# Minibinder variants against an Xre/MbcA/ParS-like antitoxin

The target was an antitoxin Xre/MbcA/ParS-like toxin-binding domain-containing protein from Verrucomicrobiota, possibly a single domain of it. The binder was a helical minibinder of 64 residues.

Target sequence: MATVTKTKKSITAHPAFGTFRFSHRGARDYASLLQLYRDTFHLPQPMLVRLTGFSPRSVAKWGQGEAPSLKQEKALVEMDRLLDGLARVMEPAQVGRWLKQPNTAFDGSTPLQVVERGEIDRIWRMLYDLESGQPG

Starting binder sequence: DEVKRELILIFIVLGLGSEEEEGRALYREWHRLQAENASDEELRALLEKVKASKHYKRFKELKQ

The site on the target comprised a mostly helical stretch from L86 to W98, a loop from Q101 to A105, and a helix from M126 to S132. It mixed hydrophobic residues, such as V89, M90, W98 and L130, with charged ones, such as E91, R97, D129 and E131.

All structures and binding effects here were computed, not measured. Each design was made from the best one so far, called the baseline, and compared with it. Mutations always refer to the binder.

## L9S+K63T

Where L9S+K63T was made, the binder's predicted affinity climbed. In helix 1, L9 had rested against target M90, whereas the smaller serine only grazed target V89. In helix 4, threonine settled against target Q94, which the lysine had hardly reached.

Binder L16 also gained contact with target M126 and L130, and binder H31 with target Q134, while binder F11 lost target L130. Neither mutation was tested alone, so the credit could not be divided. Both were carried forward as the new baseline.

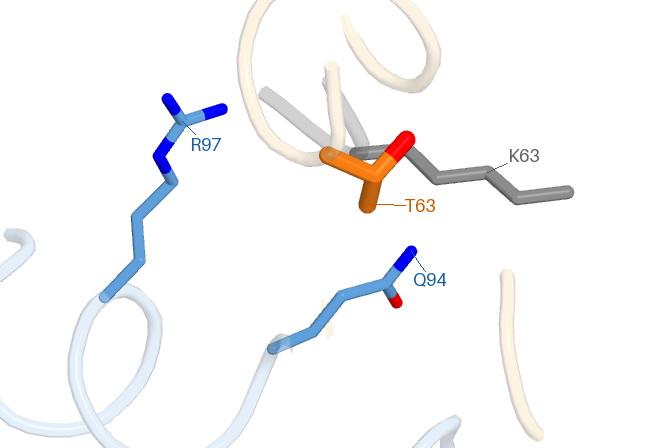
K63T beside target Q94 and R97, with the old side chain in gray, the new one in orange and target residues in blue. The close-ups each come from a single predicted structure, whose polar contacts are dashed; the text goes by what most predictions agree on, which may be fewer bonds.

## L14V

L14V was best thought of as neutral for predicted binding. Leucine at this helix 1 position had only brushed target T104, and valine lay just as lightly against N103 and T104. Elsewhere, binder S9 and S18 gained hydrogen bonds to the target backbone and F11 regained its contact, while L16 and H31 lost packing. These shifts may have cancelled out, and the baseline was kept.

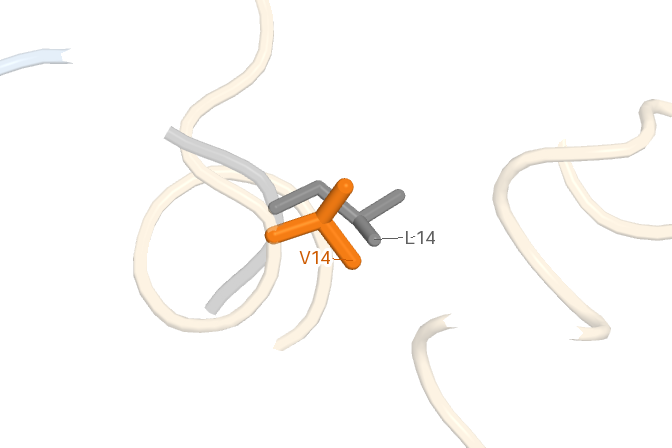
L14V, with no target residue near enough to be drawn.

## G15N

The computed binding call for G15N was a loss. G15, in the loop after helix 1, had hydrogen-bonded through its backbone to target T104. The variant could not be placed reliably, so its contacts were unknown. Glycine allows tight turns and close approaches, and adding a side chain may have hindered either.

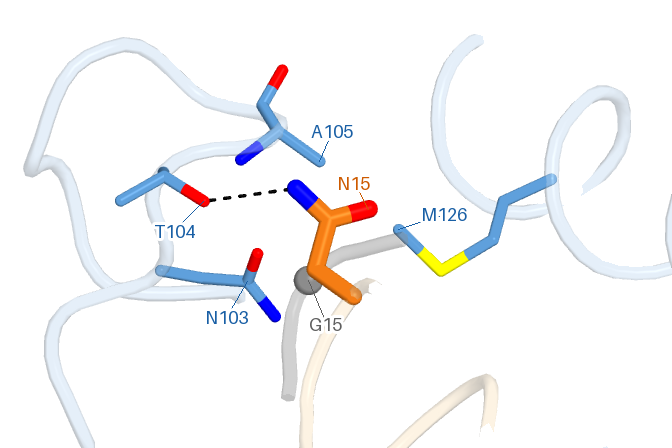
G15N with target N103, T104, A105 and M126.

## L14A+H31K

Once L14A+H31K was introduced, the modelled interaction weakened. Binder L14 had made only marginal contact with target T104, while H31 in helix 2 had lain against target G133, Q134 and P135. No dependable bound structure emerged. Replacing a flat ring with a flexible, charged chain could have cost packing, but an effect of the alanine could not be excluded.

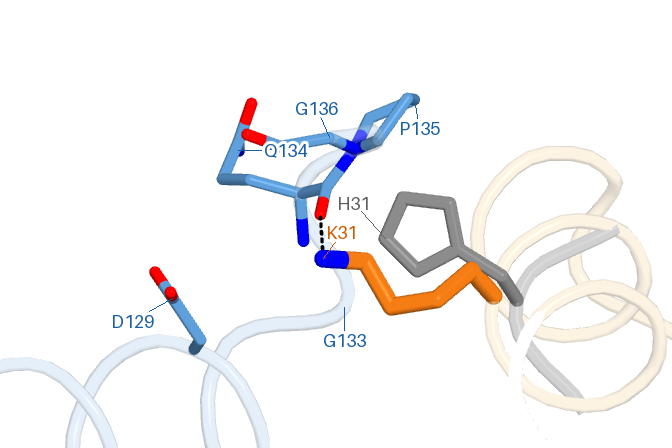
H31K with target D129, G133, Q134, P135 and G136.

## G15H

Introducing G15H lowered the binder's predicted affinity. The histidine leaned on target A105 and M126, but the backbone hydrogen bond to target T104 was gone, and neighbouring binder L16 lost its hold on target M126 and L130. The ring seemed to win its contacts at the expense of the loop's fit.

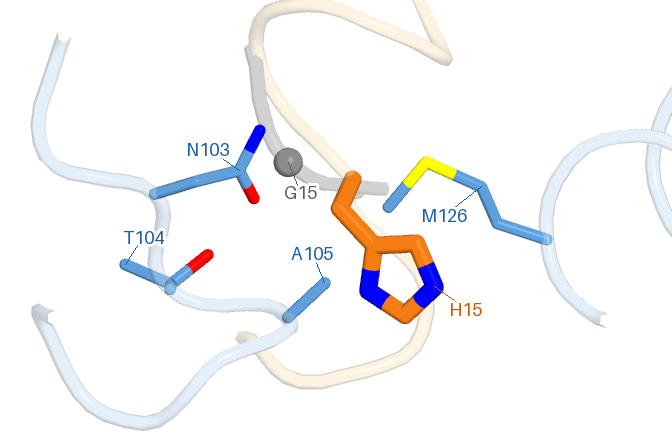
G15H with target N103, T104, A105 and M126.

## L62S

With L62S in place, predicted affinity slipped. In helix 4, L62 had nestled against target Q101 and made backbone hydrogen bonds to R97 and Q101. Serine kept only the bond to R97, and binder S18 also lost its bond to target T104. Leucine's larger nonpolar surface probably helped seat this end of the binder.

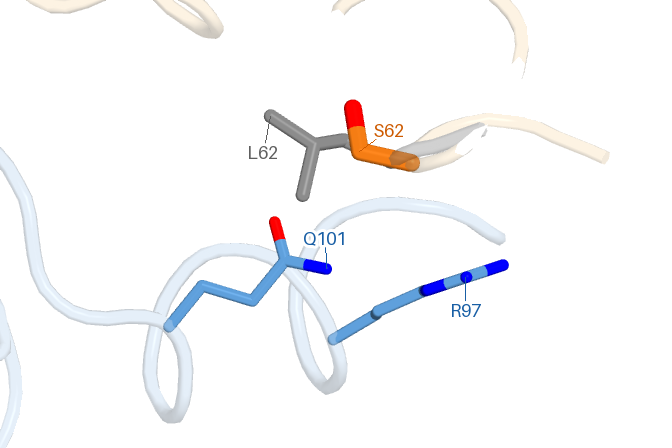
L62S with target R97 and Q101.

## S18L

S18L amounted to a neutral mutation for predicted binding, and the baseline stayed. The loop serine had hydrogen-bonded to target T104, whereas leucine found no consistent partner. That bond apparently added little, as is common when water can satisfy the same polar groups.

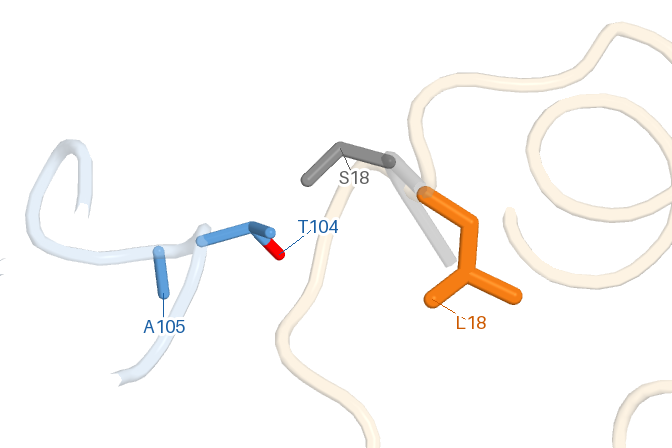
S18L with target T104 and A105.

## S9W+L62D

The computed call for S9W+L62D was a large loss. Binder S9 had sat just within reach of target V89, and L62 had engaged target R97 and Q101. The variant's position on the target was uncertain. Tryptophan may have crowded helix 1, and aspartate put a charge where leucine had supplied packing, but their effects could not be separated.

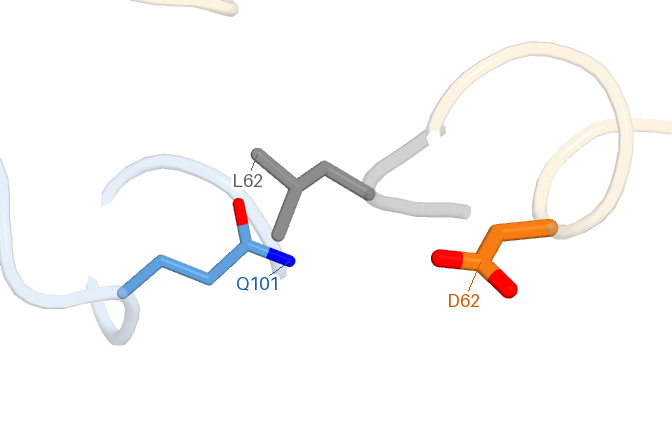
L62D near target Q101, with the variant laid onto the baseline's pose.

## G15L

Once G15L was introduced, the predicted interaction weakened. There was no trustworthy structure to show whether the backbone bond to target T104 survived. With amide, aromatic and aliphatic side chains all faring worse than glycine, the likely constraint was space or backbone shape.

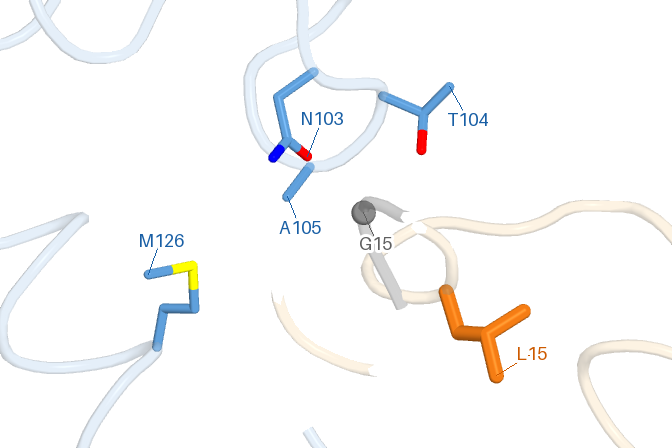
G15L with target N103, T104, A105 and M126.

## R5E

Introducing R5E sharply lowered predicted affinity. From helix 1, R5 had hydrogen-bonded to the backbone of target A87 and R88, near the end of a helix. Glutamate is shorter and cannot donate such bonds, and its negative charge may have been repelled by nearby target E91. This remained an inference, since the variant had no reliable placement.

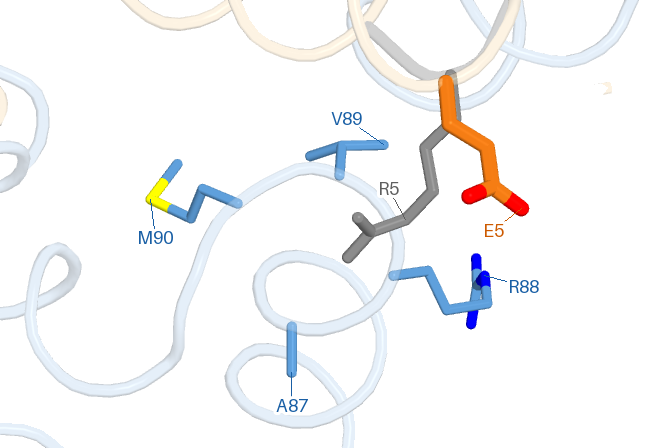
R5E with target A87, R88, V89 and M90.

## T63H

Where T63H was made, predicted affinity fell steeply. The compact threonine had fitted against target Q94, and no convincing complex was obtained with histidine. The ring may have been too bulky, although the threonine's modest contact did not explain so large a drop.

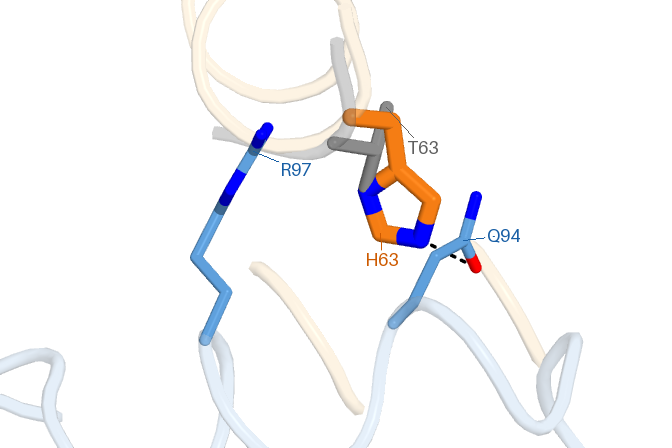
T63H with target Q94 and R97.

## I12K+H31K

I12K+H31K was a major downgrade to predicted binding. In helix 1, I12 had been tucked among target V89, M90, W98, M126 and L130, with backbone hydrogen bonds to W98 and N103. Binder H31 had met target G133 to P135. The variant's contacts could not be established, but burying a lysine among hydrophobic residues is usually costly. The milder loss with L14A+H31K pointed toward I12K without isolating it.

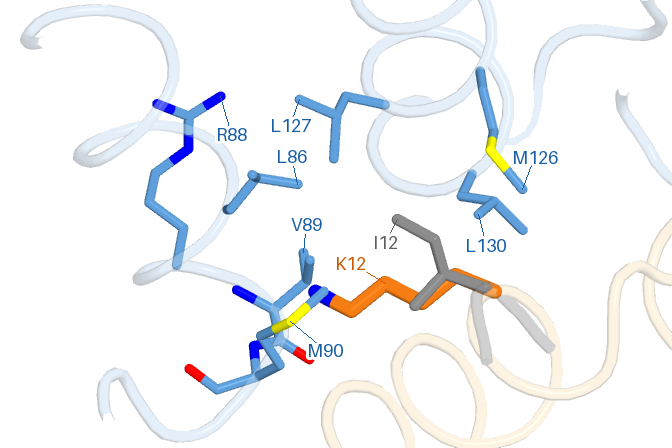
I12K laid onto the baseline's pose, among target L86, R88, V89, M90, M126, L127 and L130.

## W30T

The computed binding call for W30T was a loss. In helix 2, W30 had only skimmed target L130, and threonine made no lasting contact. Binder K4 and Q34 gained hydrogen bonds to the backbone of target E131 and L130, respectively, while binder S18 lost its bond to target T104. These contacts did not account for the result; a small, β-branched residue may have supported the binder's helices less well.

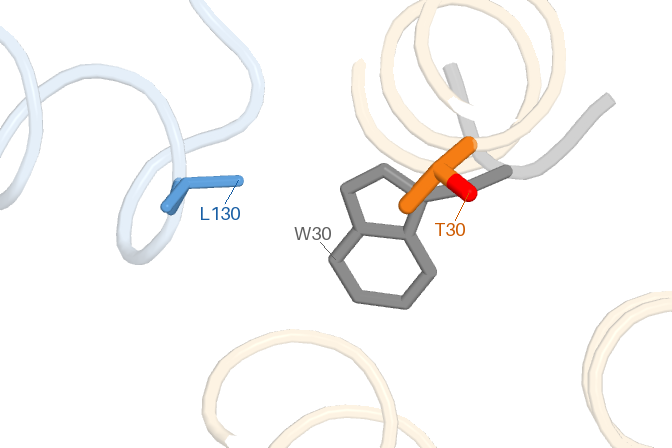
W30T with target L130.

## I8R

Once I8R was introduced, the modelled interaction strengthened. Arginine kept the isoleucine's contacts from helix 1 to target V89, L130 and E131, and added hydrogen bonds to the backbone of L130 and E131. Its aliphatic stem apparently stood in for isoleucine while its tip reached carbonyls near the end of the target helix.

Binder S9 and Q34 gained bonds to the backbone of target V89 and L130, respectively, and binder H31 met target D129, although the bond from binder G15 to target T104 was lost. I8R joined the baseline.

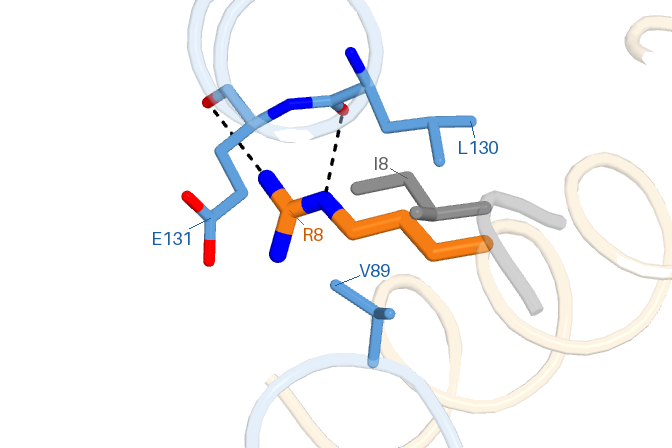
I8R with target V89, L130 and E131.

## W30F

Introducing W30F greatly raised predicted affinity. Phenylalanine, like tryptophan, made only glancing contact with target L130. Elsewhere, binder Q34 lost contact with target G133 and binder E61 lost a backbone bond to target R97, so the contacts did not explain the gain. Given the loss with threonine, a medium-sized aromatic ring may have best suited the binder's own packing. W30F was carried forward.

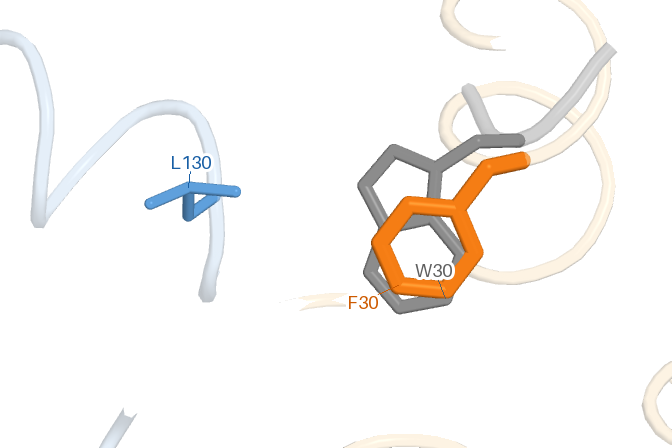
W30F with target L130.

## I12F

Where I12F was made, predicted affinity dropped markedly. Phenylalanine kept contact with target M90, W98, M126 and L130 and also reached L86, V89, I123 and L127. However, its backbone no longer bonded to target W98 and N103. Binder R5 lost its bond to target M90 and its salt bridge with E91, and binder R8 parted from target V89. The ring may have shifted helix 1, disturbing more than its extra contacts repaid. The baseline was retained.

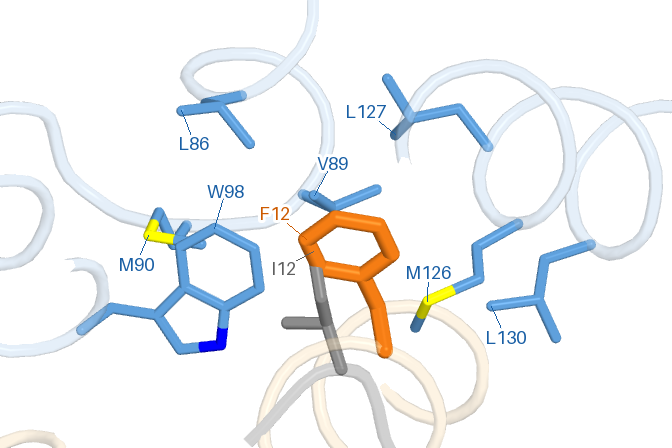
I12F with target L86, V89, M90, W98, M126, L127 and L130.

## The resulting binder

The best design overall carried I8R+L9S+W30F+K63T. It was predicted to bind far better than the start, with a confidently modelled interface.

Final binder sequence: DEVKRELRSIFIVLGLGSEEEEGRALYREFHRLQAENASDEELRALLEKVKASKHYKRFKELTQ

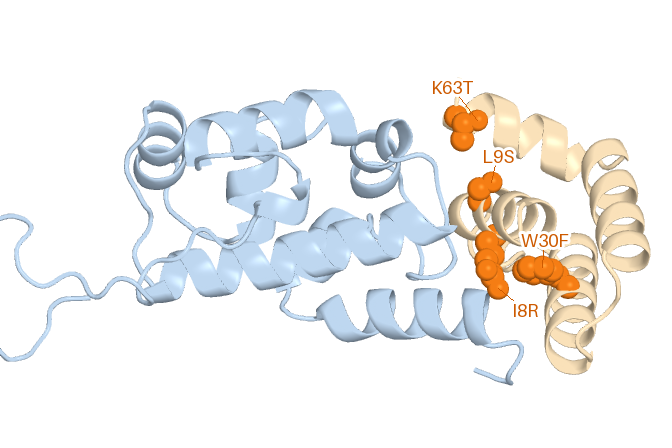
The whole final complex, with the target in pale blue, the binder in pale orange and side chains that differ from the start as orange spheres.

## What the predictions favored

The predictions favored an interface built around binder helix 1. Position 12 suited a medium-sized hydrophobic residue, isoleucine, against target M90, W98, M126 and L130. Positions 5 and 8 suited arginine, which could donate hydrogen bonds to the target backbone near helix ends. A small serine was accepted at position 9, though it was never tested alone.

In the binder's next loop, glycine was preferred at 15, beside L16, which covered target M126 and L130. In helix 2, phenylalanine did best at 30, while Y27 and H31 hydrogen-bonded to target D129. In helix 4, leucine at 62 and a compact threonine at 63 fitted target Q101 and Q94. Binder positions 14 and 18 tolerated valine and leucine, respectively.

The predictions argued against adding a side chain at binder position 15, an acid at 5, an aromatic ring or probably a charge at 12, small polar residues at 30 or 62, and histidine at 63.